Tuning a minibinder against the FKBP-type domain of trigger factor

The target was the FKBP-type PPIase domain of Methylobacillus flagellatus trigger factor: GDKINISLIAYIDDQEVERTDENGLDLIIGEGGRFPAFESELSGNKAGSNKVFEIAYPEDHKPEQLAGKTVRYDVTFNTVEQAKLP

The starting design was a 69-residue minibinder: MNRRYSRKMKKARILIFLAIMGVSEYEIERLMEAVDKFSDEEIEEVLEFVDEQNREAVERYIEERMAQQ

Predicted starting complex, target first:
């Protein structure tokens, strides 16, 4: 899949719980078996864009640390390298 | 990060880090079962690796502690 670099801030109950540093995170879309709703939000975005979305975890989610919680992600897509052959 | 987090919130931080770094849902469940048994000191050590964005160190630390549980 596409290789992206993102800057991300995650919130639970309006409290910041995780954020990237100035270098961001390098990710490859489609690798790693991420939670599908989260993975879906990372696909199809353009470099330079920003996206805020929420993932609501079901009450029976495992592991239970996120069960019944809604995590709000504020993501900036710093670079996008499409997997297509040029 | 020197923010005051409850123990529950600290574990959620570890979970979210693993998720955004591409660890599968199944592996996250396995690793977080171990983290639930960690001392406060062990949780702080994991969070230092989280702050460094070092996925491998986080996974290795948790795996090594799992073997001792």
């Amino acid at each position: 899949g596409d290789k992206i670099n993102i800057s991300l801030i995650a919130y639970i109950d309006d409290q910041e719980v995780e954020r990237t540093d100035e270098n961001g995170l390098d990710l490859i879309i489609g690798e790693g078996g991420r939670f599908p709703a989260f993975e879906s939000e990372l696909s199809g975005n353009k470099a330079g864009s920003n996206k805020v979305f929420e993932i609501a975890y079901p009450e029976d989610h495992k592991p239970e640390q996120l069960a019944g919680k809604t995590v709000r992600y504020d993501v900036t897509f710093n670079t996008v390298e499409q997997a297509k052959l040029p | 990060m020197n923010r005051r987090y409850s123990r529950k919130m600290k574990k959620a931080r570890i979970l979210i880090f693993l998720a955004i770094m591409g660890v599968s849902e199944y592996e996250i469940e396995r690793l977080m079962e171990a983290v639930d048994k960690f001392s406060d000191e062990e949780i702080e050590e994991v969070l230092e690796f989280v702050d460094e964005q070092n996925r491998e160190a986080v996974e290795r630390y948790i795996e090594e502690r799992m073997a001792q549980q």

The target's site included hydrophobic strand residues (Leu8, Ile12, Val17, Leu25), nearby acids (Glu16, Glu18, Asp21), a loop around Phe35, and the stretch from Lys62 to Leu66. All structures and binding effects here were computed, and none was tested experimentally.

The first design carried I20A + S24D. The binder's Ile20, in helix 1, had rested against target Leu8, Leu25 and Phe38, and its loop residue Ser24 against Gly33. As far as predicted binding went, the pair was detrimental. No reliable placement of the binder emerged. Lost hydrophobic bulk was a plausible cause, but the new aspartate could also have contributed.

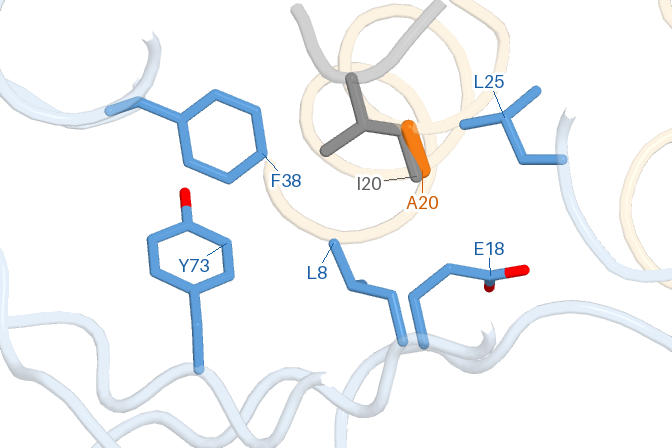
I20A is shown near target Leu8, Leu25 and Phe38, with the old side chain gray, the new one orange and target residues blue. Throughout, dashed lines are the polar contacts of just the one model drawn; a bond that most other predictions lack is treated as absent in the text.

L15Y changed a helix 1 leucine that touched target Pro63 and Leu66. This variant was predicted to bind about as tightly as the running best, still the starting design. Tyrosine kept both partners, so the larger ring apparently added little.

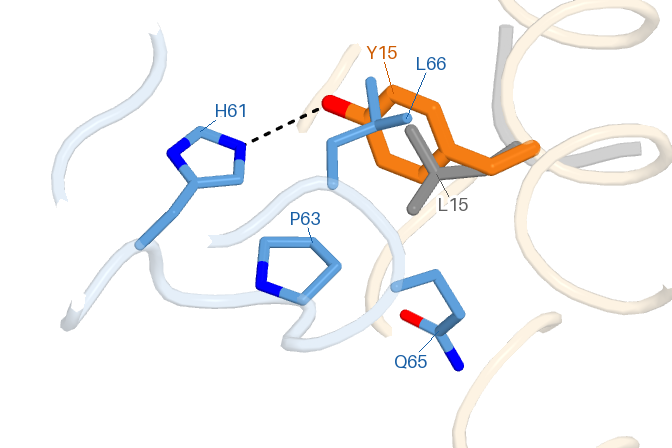
L15Y is shown with target Pro63, Gln65 and Leu66.

E29I replaced a helix 2 glutamate that lay against target Lys62. Put simply, the binder was expected to stick just as before. Isoleucine found no lasting partner, suggesting that the lysine contact was dispensable.

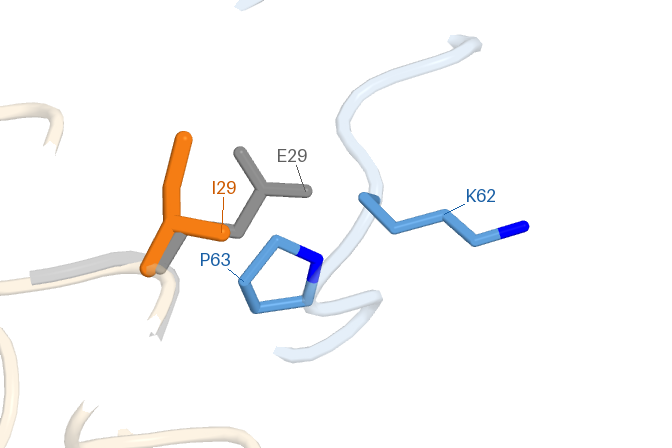
E29I is shown with target Lys62 and Pro63.

D36E lengthened a helix 2 aspartate that hydrogen-bonded to target Gln65 and sat near the similarly charged Glu64. When it was introduced, the modelled complex was about as tight, and the starting design stayed. Glutamate kept both the hydrogen bond and the negative charge, though it was no longer close to Glu64.

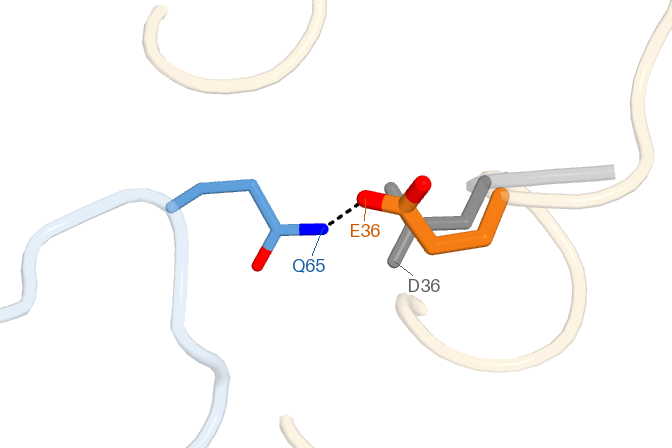
D36E is shown with target Gln65.

Q53K altered a binder loop glutamine that hydrogen-bonded to target Asp21. For predicted binding, the mutation was beneficial, and this design became the running best. Lysine formed a salt bridge with target Glu18, hydrogen-bonded to the backbone of Arg19 and leaned on Asp21. A long, positive side chain probably suited this acidic patch better than a neutral amide.

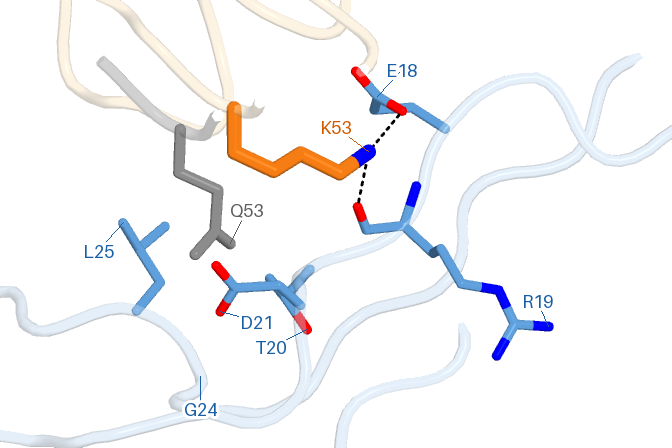
Q53K is shown with target Glu18, Arg19 and Asp21.

L15Y + I28W enlarged the binder's Leu15, then touching target Pro63, Gln65 and Leu66, and Ile28 of helix 2, which also met Pro63. The variant was predicted to bind less tightly than the running best. Tyr15 retained Pro63 and Leu66, but Trp28 met Phe35 instead of Pro63, and binder Glu25 lost its Phe35 contact and its backbone hydrogen bond to target Gly33. Since L15Y alone had been neutral earlier, crowding by tryptophan was the likelier cause.

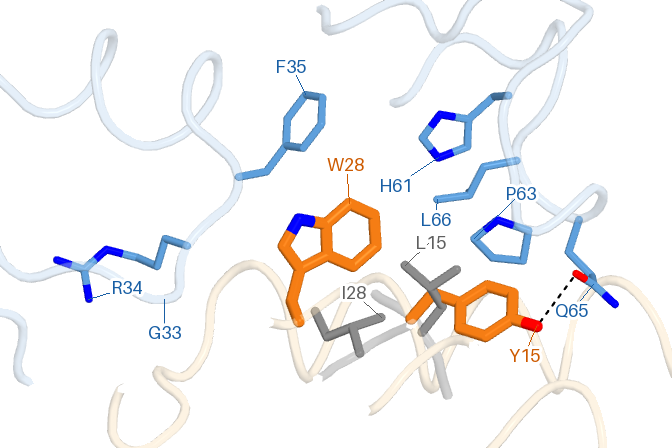
L15Y + I28W is shown with target Gly33, Phe35, Pro63 and Leu66.

R3N replaced a binder loop arginine that had initially paired with target Glu16 but had no stable partner in the running best. In short, the binder was expected to stick less tightly. Asparagine had no stable partner either, so the contacts did not explain the loss.

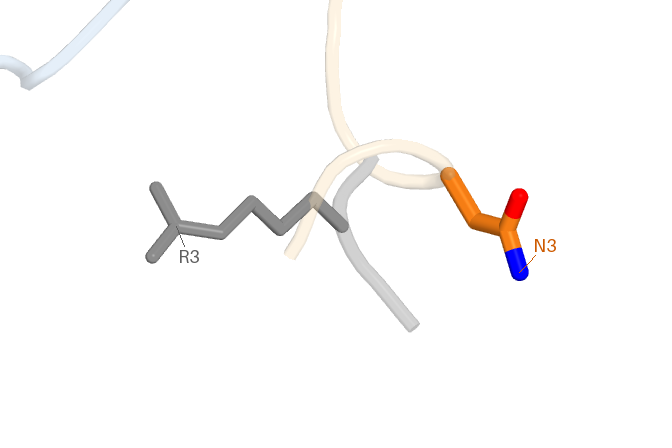
R3N is shown with the old binder laid onto the new pose and no target residue near enough to draw.

R13E reversed the charge of a helix 1 arginine that lay against target Val17 and hydrogen-bonded to its backbone. With this mutation, the modelled complex was weaker. Glutamate touched Val17 and Glu18 but lacked the hydrogen bond, and binder Tyr5 lost its own bond to the backbone of target Glu16. Repulsion from Glu18 probably compounded these losses.

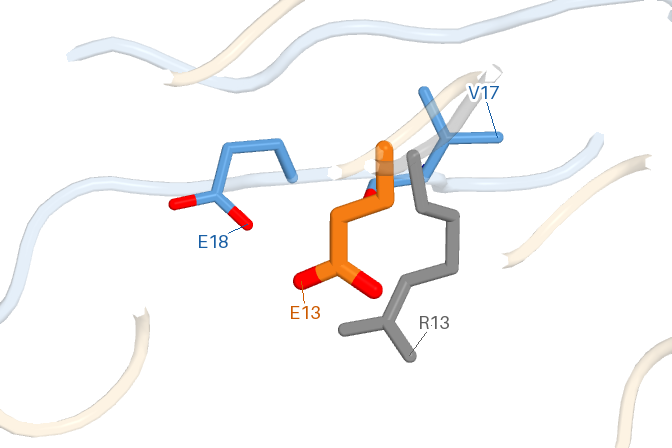
R13E is shown with target Val17 and Glu18.

Y5Q changed that loop tyrosine, which rested on target Gln15 besides bonding to the Glu16 backbone. As far as computed binding went, it was detrimental. Glutamine only grazed Glu16, suggesting that a flexible polar side chain could not replace the ring's packing surface.

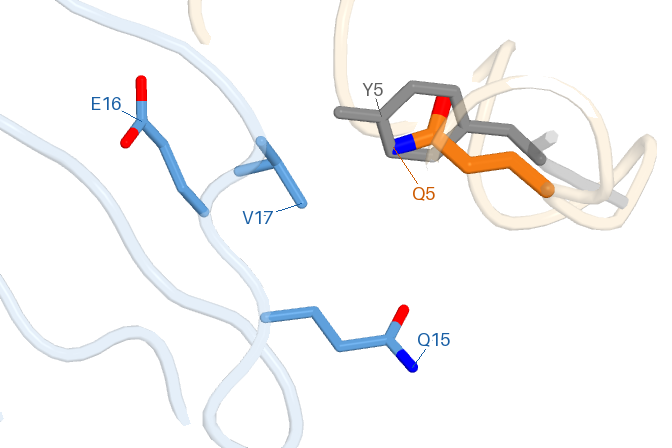
Y5Q is shown with target Gln15, Glu16 and Val17.

A19G + D36K changed the binder's Ala19, in helix 1 and just brushing target Arg34, and Asp36, still bonded to Gln65 and close to Glu64. The variant was predicted to bind more tightly than the running best, and both mutations were carried forward. Gly19 lightly touched target Arg34 and Phe35, as Lys36 did Glu64 and Gln65. Replacing repulsion with attraction near Glu64 would fit the neutral result of D36E, which kept the charge, but neither mutation was tested alone.

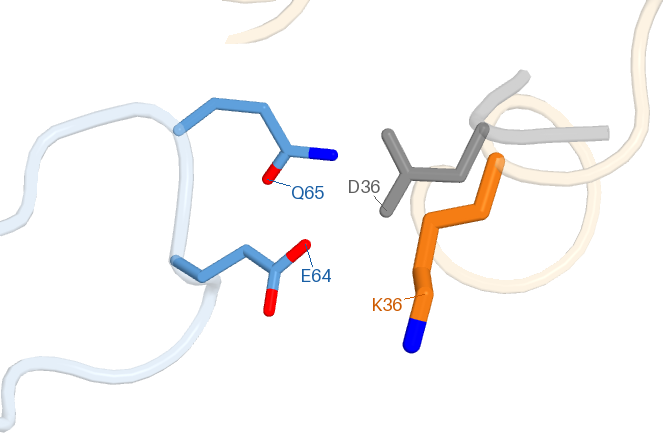
D36K is shown with target Glu64 and Gln65.

E29Q removed the charge from binder Glu29, which now lay against target Pro63. Put simply, the binder was expected to hold on as before, and the mutation was not kept. Glutamine preserved the contact, again suggesting that this charge mattered little.

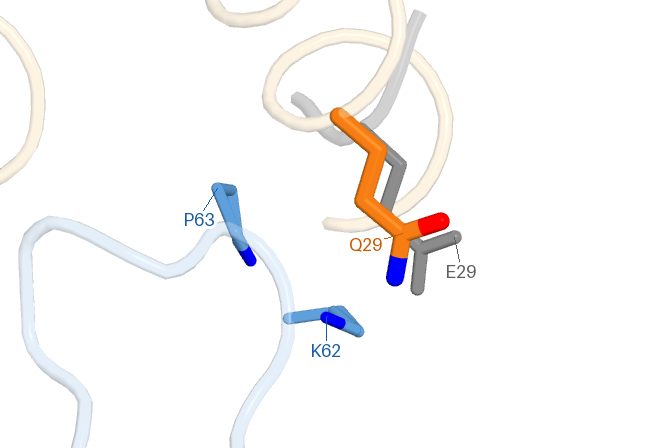
E29Q is shown with target Lys62 and Pro63.

Y5H put a smaller ring in place of binder Tyr5, which still contacted target Gln15 and the Glu16 backbone. When it was introduced, predicted affinity was essentially unchanged, and tyrosine stayed. Histidine gave up both contacts and settled against Val17, perhaps an even trade.

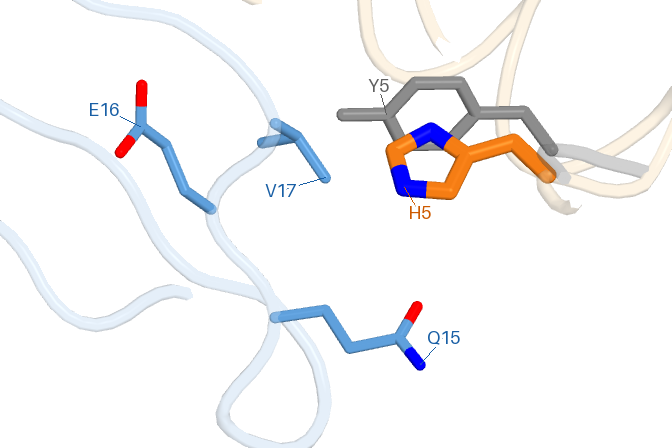
Y5H is shown with target Gln15, Glu16 and Val17.

K8N replaced a helix 1 lysine that had no persistent target contact in the running best. For predicted binding, the mutation was neutral and was left behind. Asparagine likewise engaged nothing, consistent with a peripheral position.

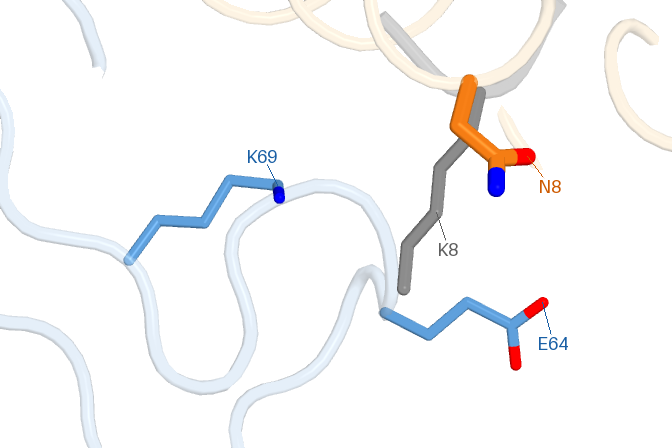
K8N is shown with target Glu64 and Lys69.

I20S + K36Y changed binder Ile20, then nestled against target Leu8, Glu18 and Tyr73, and Lys36, in light contact with Glu64 and Gln65. This variant was predicted to bind far less tightly than the running best. The binder could not be placed reliably, as with the earlier removal of Ile20. A small polar serine probably suited that largely hydrophobic patch poorly, although losing the lysine's charge may have shared the blame.

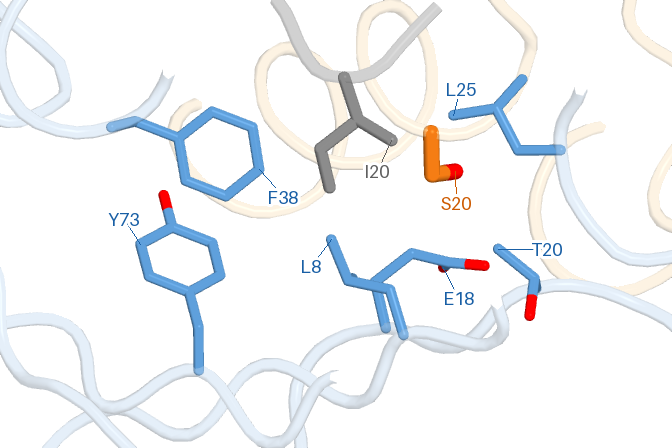
I20S is shown with target Leu8, Glu18, Leu25, Phe38 and Tyr73.

Y5L substituted an aliphatic side chain for the binder tyrosine that met target Gln15 and the Glu16 backbone. In plain terms, the binder was expected to stick more tightly, and this became the running best. Leucine lay against both Gln15 and Val17, while binder Lys53 gained contact with target Thr20. Taken with the glutamine and histidine results, this suggested that good nonpolar packing could outweigh the hydrogen bond.

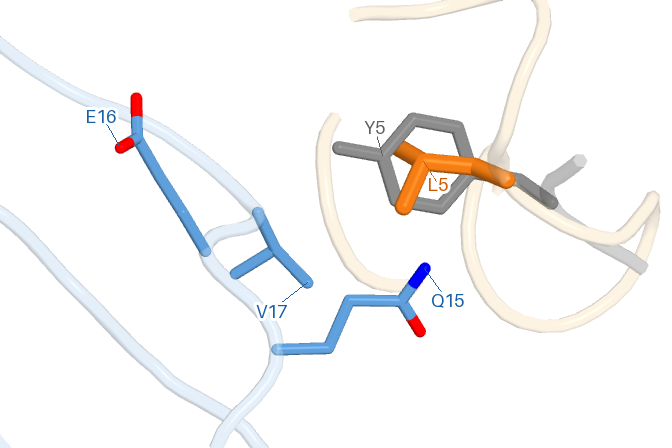
Y5L is shown with target Gln15, Glu16 and Val17.

L5A + E29Y shortened the binder leucine that covered target Gln15 and Val17, and enlarged Glu29, then only skimming Lys62 and Pro63. With both introduced, the modelled complex was weaker. Tyr29 made fuller contact with Lys62 and Pro63, but Ala5 had no consistent partner. Since position 29 had tolerated other substitutions, the lost leucine packing was the likelier cause, though the pairing left this uncertain.

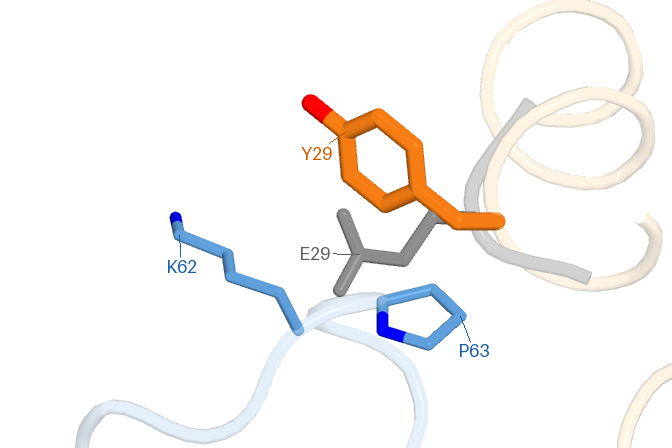
E29Y is shown with target Lys62 and Pro63.

The best design overall carried Y5L + A19G + D36K + Q53K, had a confidently modelled interface, and was predicted to bind far better than the start: MNRRLSRKMKKARILIFLGIMGVSEYEIERLMEAVKKFSDEEIEEVLEFVDEKNREAVERYIEERMAQQ

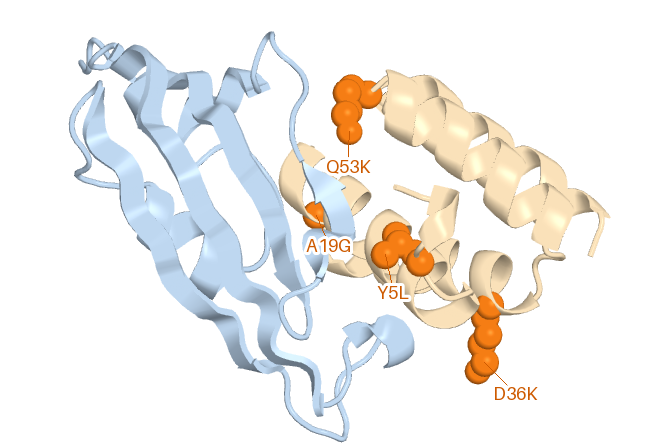
The whole final complex is shown with the target pale blue, the binder pale orange and the side chains that differ from the start as orange spheres.

For this target, the predictions favored a hydrophobic binder face. Leu5 covered target Gln15 and Val17, Met9 and Ile16 met Ile12, and Ile20 and Met21 reached Leu8 and Leu25, respectively. The binder's Leu15, Ile28 and Met32 gathered around target Pro63. Ile16 and these methionines were never varied, so their roles rested on modelled contacts alone.

The predictions also favored positive side chains facing the target's acids: binder Arg13 and Lys53 at Glu18, each also bonding to target backbone, and Lys36, introduced alongside Gly19, which formed a salt bridge with Glu64 in the final model. They supported keeping binder Arg3, for unclear reasons, and tolerated the single mutations at positions 8 and 29. They disfavored an acid at position 13 and glutamine at 5 and, on the less certain evidence of paired mutations, small side chains at 5 or 20 and tryptophan at 28.